# A nanobody against a tail assembly protein

Target, a tail assembly protein (possibly a single domain of it): MKASEIIRTEKNSYRFKIKYSTLCDLREMGVDLMSEKGSKELQNDPTKFRLVFWKGLEAGEMRKFEKEEAFDIFDEVMEEVGPEEFAQIIPKALAIKTKPSKN

Starting nanobody, numbered sequentially rather than by an antibody scheme: EVQLVESGGGVVQPGRSLRLSCAASGFSVSFGTMHWVRQAPGKGLEWIGNIKSTGSTDYNPSLKSLVTISRDDSTNTLYLQMNSLRAEDTAIYYCARDNFFVSLFDPNPDFEFYWGKGTLVTVSS

Folding the sequences together gives this model.
Amino acid sequence: MKASEIIRTEKNSYRFKIKYSTLCDLREMGVDLMSEKGSKELQNDPTKFRLVFWKGLEAGEMRKFEKEEAFDIFDEVMEEVGPEEFAQIIPKALAIKTKPSKN
Amino acid sequence: EVQLVESGGGVVQPGRSLRLSCAASGFSVSFGTMHWVRQAPGKGLEWIGNIKSTGSTDYNPSLKSLVTISRDDSTNTLYLQMNSLRAEDTAIYYCARDNFFVSLFDPNPDFEFYWGKGTLVTVSS
């Protein structure tokens, strides 16, 4: 598995990672990052987006987080970084290689 | 279901101001980036500006002094304030939602935004 990605806010740094167990945990919670539909739905569903953040934070920080703690961190990241920038981390964590645009 | 409905267009005299609204459903206007775009008769699309989830805005330099984009999370509504309107501002005005997620199965996602139907603004004396 790849090394953790780093999410930086003004006050903090958080590690984020997606392991196979992370994918399994998310699937059991109704979030399927391995299907096209499941992945595309994240941009419109902050509840599912937040679950990805929570479980990725646990994997990256290598510890469990209580729901309220993880969600407070999510709020911090969304307010300072935004879902647009955080979403760019997800393909990196999934080891997706994006092709450069020729246009 | 994502839906965007623009309103507030109409006939307005030169020199006046106008505020357009974009009512959103199926997502929160503060979750992701929203854009305003216009199309004058017989011309291509012209980007006006955006507002990011953080509240940060960016504008077409040619329009920056004339427009302001804002939103109201409690009504899930995006706004475009336009000032000192001129005949050349006559156009159909659209709001649009940016597609910001890249997935394992679509590393180059469709760049197709969700679009409203538009609202016509006519600046005429």

Every structure and every effect on binding described here is a computed prediction, not a measurement.

## Design 1: F31I

The call for F31I is that predicted binding goes down. In the starting nanobody, Phe31 of CDR1 rests against the target's Gln43, Pro46, Phe49 and Pro83. The isoleucine variant has no reliable modelled placement, so its contacts are unknown. A smaller, branched side chain probably cannot replace a flat ring among these prolines and the aromatic Phe49. The starting sequence remains the incumbent, the best design so far.

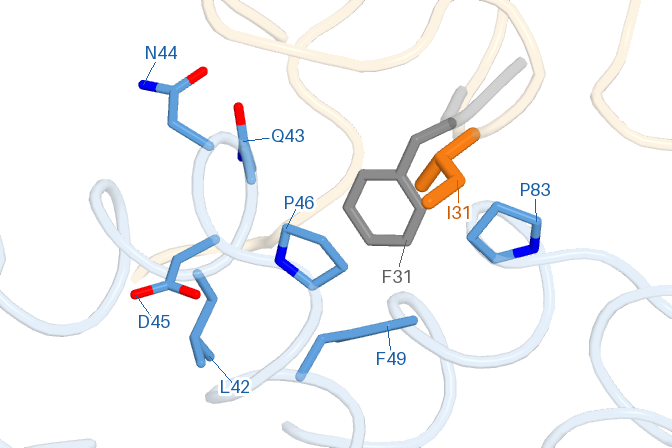
F31I beside target residues including Gln43, Pro46, Phe49 and Pro83, with the old side chain gray, the new one orange and the target's residues blue. These views use one predicted model apiece and draw its polar contacts as dashes; the text counts only contacts that most of the models share.

## Design 2: T54V

The T54V variant is predicted to associate with the target more readily than the incumbent. At this CDR2 position, threonine and valine alike only graze the target's Met78 to Gly82. Nanobody Val102 gains a backbone hydrogen bond to target Ser39, while nanobody Phe100 loses one to Gln88. Replacing a hydroxyl with a methyl may make position 54 easier to shield from water, though its contacts do not explain the gain. T54V is carried forward.

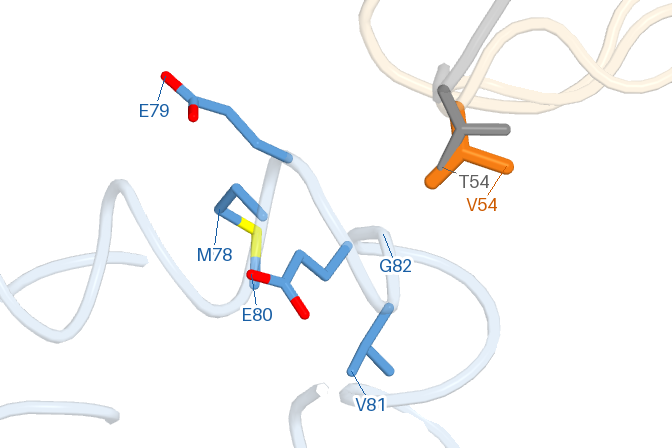
T54V beside the target's stretch from Met78 to Gly82.

## Design 3: V54L

For V54L, the prediction is no real difference. The longer leucine settles against the target's Val81 and Gly82, which valine only skims. Meanwhile nanobody Phe101 moves from target Lys40 to Leu42 and Ile90, and nanobody Val102 loses its hydrogen bond to Ser39. The site appears to accept either aliphatic side chain without rewarding the extra reach, and Val54 stays.

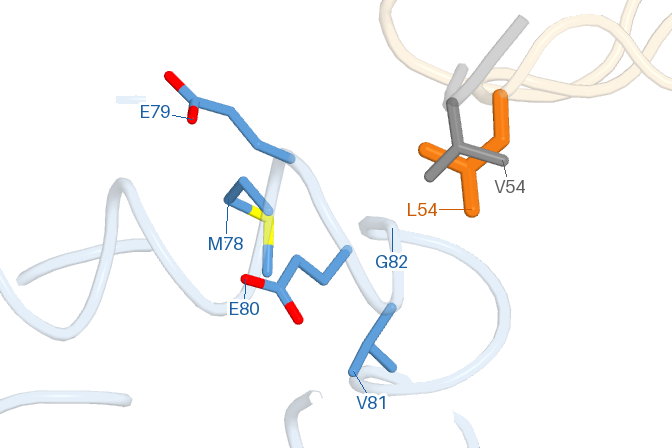
V54L with the target's Met78, Glu79, Glu80, Val81 and Gly82.

## Design 4: F105H

Once F105H is in the sequence, affinity is expected to be about unchanged. Phe105, in CDR3, lies against the target's Met34 and Ser35. Histidine keeps those contacts and adds a hydrogen bond to the Met34 backbone. A polar ring gives up bonds to water in making such a contact, which may cancel the benefit. The incumbent keeps Phe105.

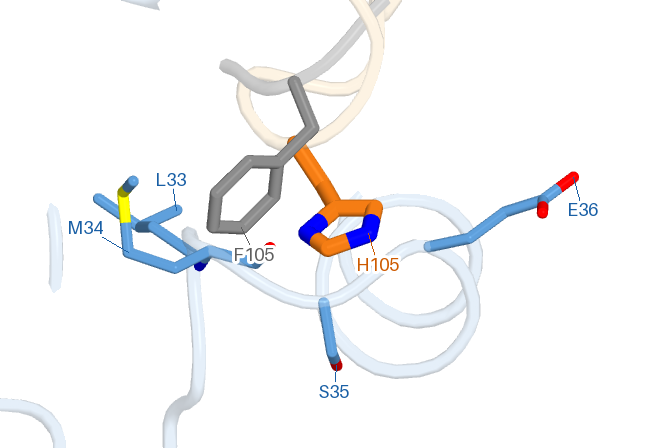
F105H next to the target's Leu33, Met34, Ser35 and Glu36.

## Design 5: F31R

The call for F31R is that predicted binding falls sharply. The change removes the ring that meets the target's Gln43, Pro46, Phe49 and Pro83, and no dependable complex emerges. Arginine is large, but it is also flexible and charged, and burying it on this mostly nonpolar patch is likely to be costly. Phe31 is retained.

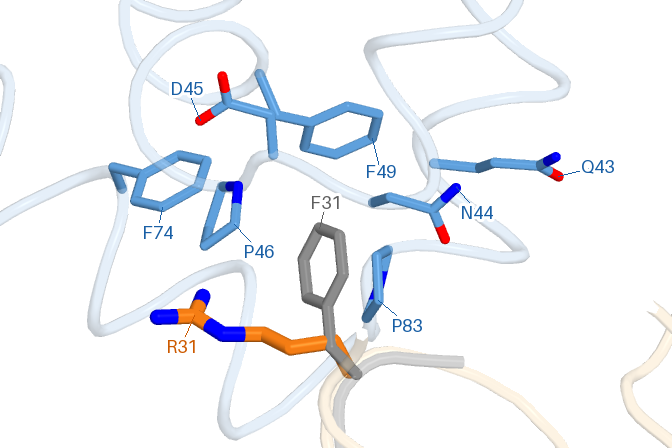
F31R, laid onto the earlier design's pose, near the target's Gln43, Pro46, Phe49, Phe74 and Pro83.

## Design 6: F31I+P107W

The F31I+P107W variant is predicted to associate far less readily than the incumbent. Phe31 again gives up its place on the target, while CDR3's Pro107, which just brushes target Lys99, becomes a bulky tryptophan. The variant cannot be placed with confidence. F31I is already unfavorable in the starting sequence, and losing the proline may also loosen the loop, but P107W is not tested alone. Neither change is kept.

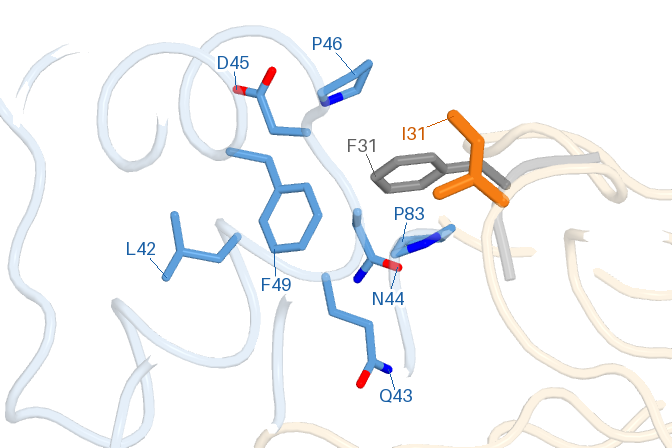
The F31I change of this pair, with the target's Gln43, Pro46, Phe49 and Pro83.

## Design 7: D98E

For D98E, the prediction is better binding. Asp98 of CDR3 scarcely reaches the target's Gln43, and Glu98 makes no lasting contact with the target. Nearby, nanobody Leu104 gains contact with target Pro91, while nanobody Phe101 and Val102 part from Lys40 and Ile90, respectively. With the charge conserved, the extra methylene may act through the shape of the loop; direct contacts do not account for the result. D98E joins T54V in the incumbent.

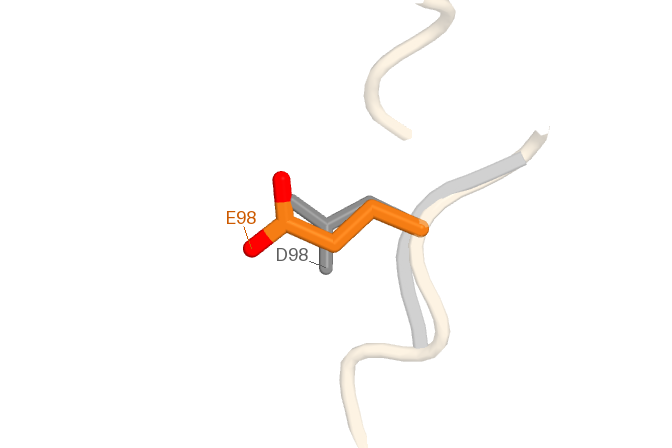
D98E, with no target residue close enough to be drawn.

## Design 8: F101I

With F101I in the sequence, computed affinity stays about the same. Phe101 of CDR3 leans on the target's Ser39, Leu42 and Ile90. Isoleucine keeps Leu42, exchanges the others for Gln43, Phe49 and Ala87, and forms a backbone hydrogen bond to Gln43. The two hydrophobic residues seem to find different but comparable fits, so the incumbent stands.

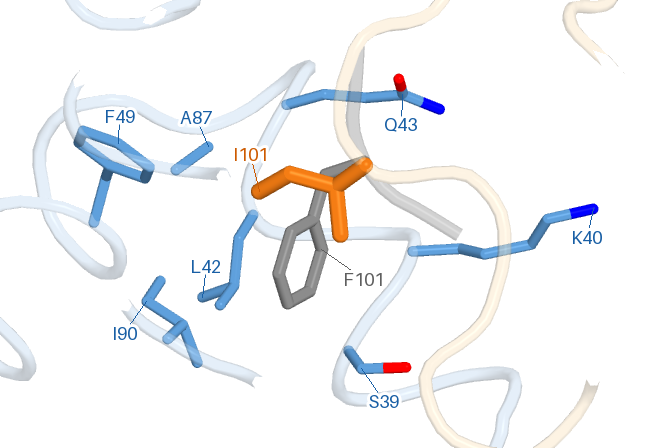
F101I among the target's Ser39, Leu42, Gln43, Phe49, Ala87 and Ile90.

## Design 9: S53E

The call for S53E is a steep drop in predicted binding. Ser53 of CDR2 sits against the target's Pro83 and hydrogen-bonds to Glu84 through both backbone and side chain. The variant yields no trustworthy arrangement of the complex. A glutamate carboxylate cannot donate a hydrogen bond as the hydroxyl does, and it would probably repel Glu84 as well. Ser53 stays.

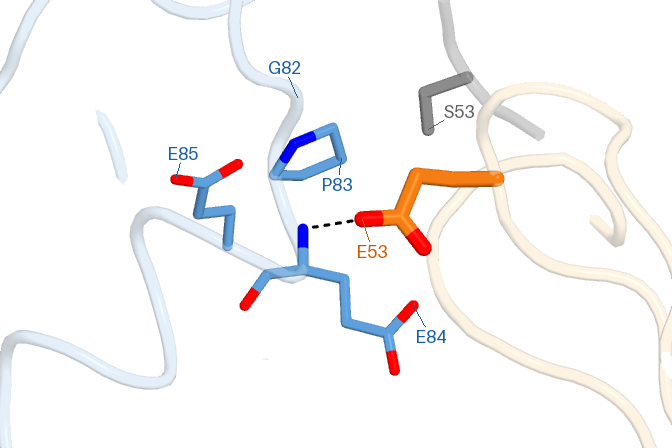
S53E beside the target's Gly82, Pro83, Glu84 and Glu85.

## Design 10: F100Y

The F100Y variant is modelled as associating much less readily than the incumbent. Phe100 of CDR3 nestles among the target's Gln43, Phe49, Pro83, Glu84 and Ala87. Tyrosine preserves a backbone hydrogen bond to Gln43 and adds another to Gln88, but loses the packing against Phe49, Pro83 and Ala87. The likely reading is that the site cannot accommodate the hydroxyl, so the ring shifts off its nonpolar partners. Phe100 is retained.

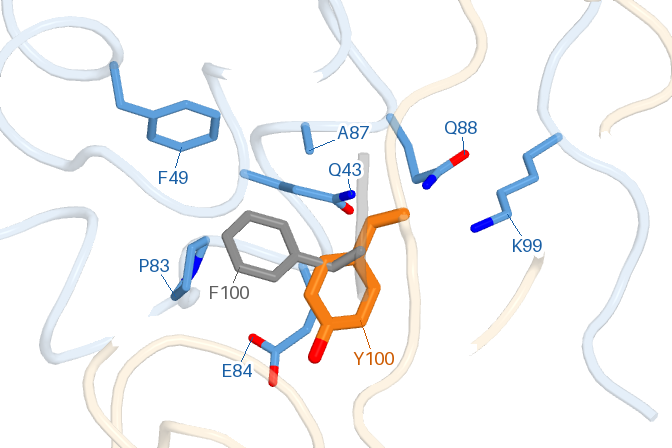
F100Y with the target's Gln43, Phe49, Pro83, Glu84, Ala87 and Gln88.

## Design 11: F31N

For F31N, the prediction is much weaker binding. A small polar amide replaces the ring that covers the target's Pro46, Phe49 and Pro83, and again the model finds no convincing placement. Nonpolar isoleucine costs less than arginine or asparagine, albeit in an earlier background, yet all fall short. This suggests that the patch needs both hydrophobicity and the breadth of a ring. The incumbent keeps Phe31.

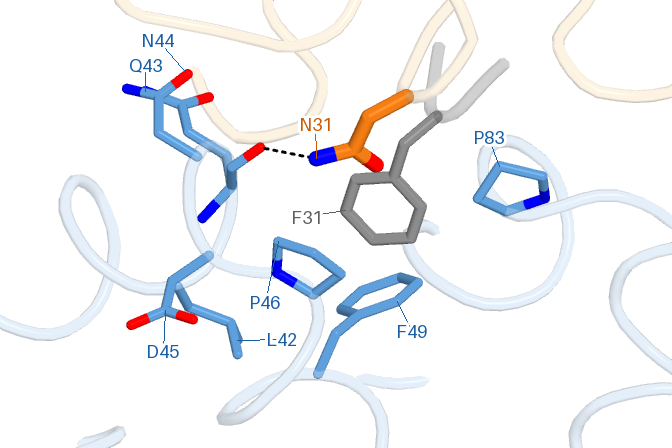
F31N facing the target's Gln43, Pro46, Phe49 and Pro83.

## Design 12: S53Y

Once S53Y is in the sequence, affinity is expected to be lower. Tyrosine still meets the target's Pro83 and extends to Met78, but the hydrogen bonds from this position to Glu84 disappear. The nanobody's Glu98 also comes near the like-charged Glu84. Added packing apparently does not repay the lost bonds, and together with S53E this points to a need for a small donor. The change is dropped.

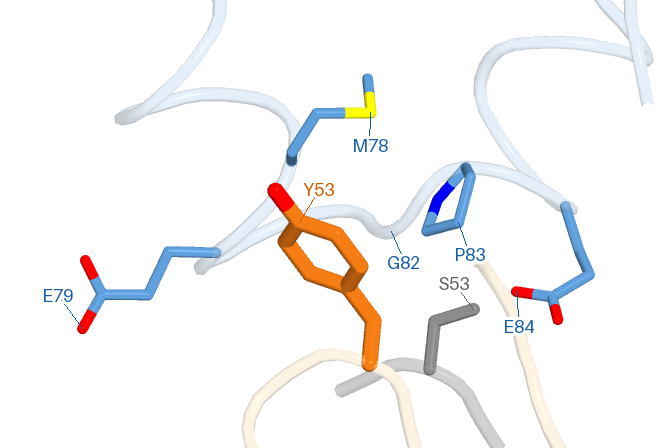
S53Y near the target's Met78, Glu79, Pro83 and Glu84.

## Design 13: F27L+F101I

The call for F27L+F101I is that predicted binding goes up. In CDR1, Phe27 rests on the target's Asn44, which leucine only grazes. Ile101 again engages target Leu42, Gln43, Phe49 and Ala87, with its backbone bond to Gln43, and this time keeps Ser39. Nanobody Tyr114 gains a hydrogen bond to Asn44.

Because F101I alone is neutral against the same incumbent, F27L makes the difference when Ile101 is present, perhaps by easing crowding around Asn44. Whether it would help alone is unknown. Both changes are carried forward.

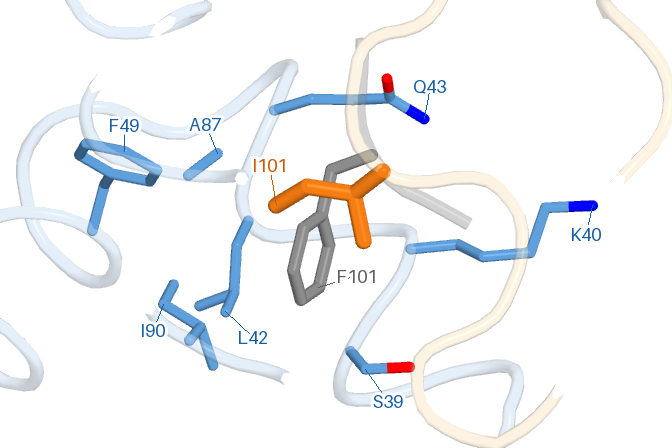
The F101I change of this pair, with the target's Ser39, Leu42, Gln43, Phe49 and Ala87.

## Design 14: V54A

The V54A variant is predicted to associate less readily than the incumbent. The nanobody's Val54 by now lies against target Val81, whereas alanine makes only glancing contact with Glu79. Since valine outperforms threonine and alanine and is matched by leucine, the position appears to favor a nonpolar side chain of at least valine's size. Val54 stays.

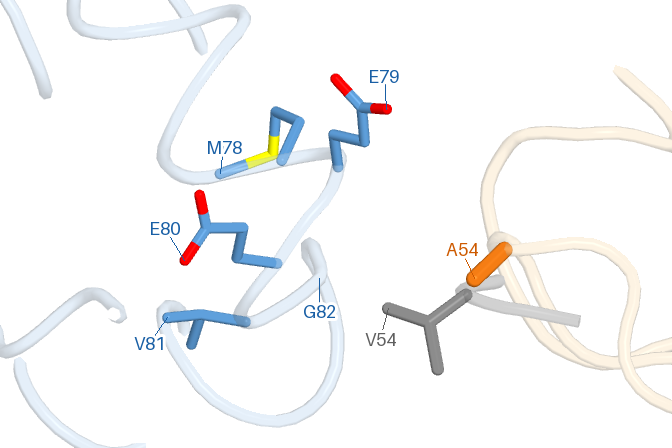
V54A alongside the target's stretch from Met78 to Gly82.

## Design 15: D110P

For D110P, the prediction is stronger binding. Neither aspartate nor proline at this CDR3 position holds a persistent contact with the target, so the contacts offer no explanation. Proline restricts the backbone and could help hold the loop in its bound shape. Removing a negative charge is another possible cause. D110P enters the incumbent.

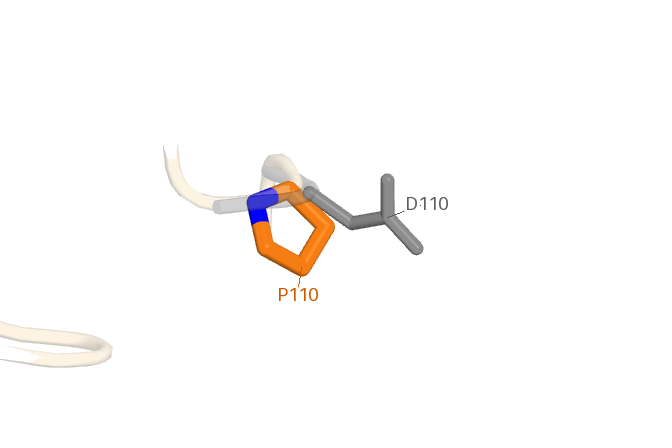
D110P, with no target residue near enough to appear.

## Design 16: V102A

With V102A in the sequence, computed affinity is lower. Val102 of CDR3 lightly touches the target's Glu36 and Lys40, and alanine keeps only the faint contact with Lys40. So small a difference hardly explains the loss. The branched valine may instead support the loop around the nanobody's Phe100 and Ile101. The incumbent keeps Val102.

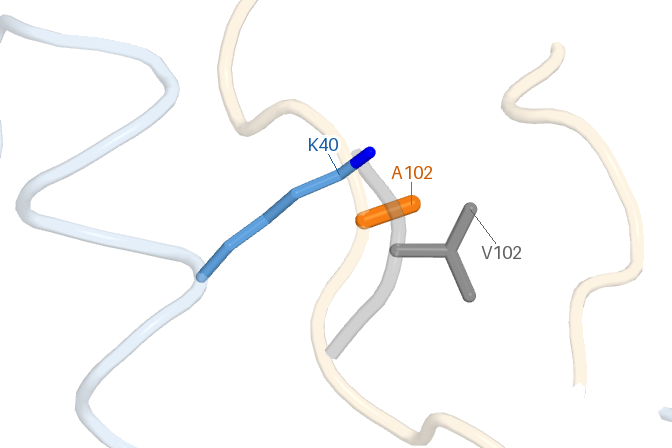
V102A near the target's Lys40.

## Design 17: G32K

The call for G32K is that predicted binding is far down. Gly32 of CDR1 is just within reach of the target's Pro83 and Glu84, and the lysine variant has no credible modelled position. A positive charge near Glu84 might look attractive, but this glycine lies between the nanobody's Phe31 and Thr33, both closely engaged with the target. A long side chain probably crowds them or distorts the backbone. Gly32 is retained.

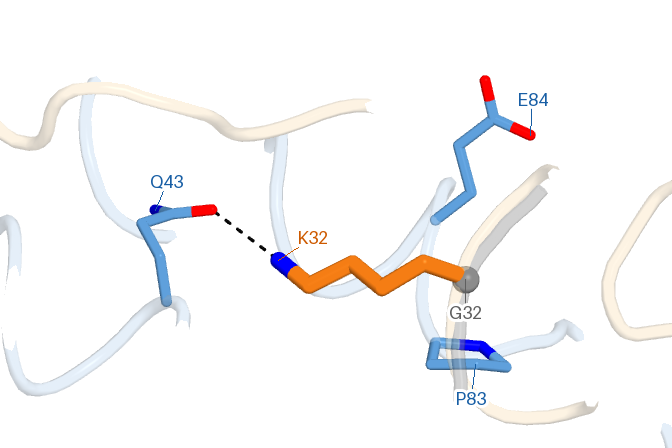
G32K with the target's Gln43, Pro83 and Glu84.

## The final design and what the target wants

The best design overall is F27L+T54V+D98E+F101I+D110P. It is predicted to bind far better than the starting nanobody, and its interface is modelled with confidence.

Final sequence: EVQLVESGGGVVQPGRSLRLSCAASGLSVSFGTMHWVRQAPGKGLEWIGNIKSVGSTDYNPSLKSLVTISRDDSTNTLYLQMNSLRAEDTAIYYCARENFIVSLFDPNPPFEFYWGKGTLVTVSS

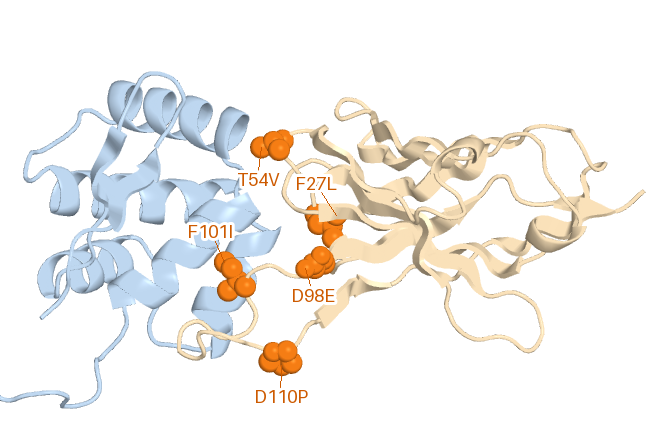
The whole final complex, with the target pale blue, the nanobody pale orange and the side chains that differ from the start as orange spheres.

The predictions favor phenylalanine at nanobody positions 31 and 100, both against the target's Gln43, Phe49 and Pro83. Beside this aromatic core, the small hydroxyl-bearing Thr33 and Ser53 of the nanobody hydrogen-bond to target Glu84, although only Ser53 is tested by substitution. Glycine is preferred to lysine at 32.

The surrounding nanobody positions allow more choice. Position 54 takes valine or leucine against target Val81, and 105 takes phenylalanine or histidine against Met34. Position 101 accepts phenylalanine or isoleucine, and does best as isoleucine paired with Leu27. Glu98, Val102 and Pro110 are favored despite little direct contact, possibly because they shape CDR3. In the final model, nanobody Leu104 also covers target Ile90, Pro91 and Leu94, nanobody Glu112 forms a salt bridge with Lys40, and nanobody Tyr114 hydrogen-bonds to Asn44, though none of these is varied.

The predictions advise against replacing the ring at 31, adding a hydroxyl at 100, putting an acidic or bulky residue at 53, or trimming 54 or 102 to alanine. They favor keeping the aromatic core and the bonds to Glu84 intact, and seeking gains at the rim of the interface and within the loops that support it.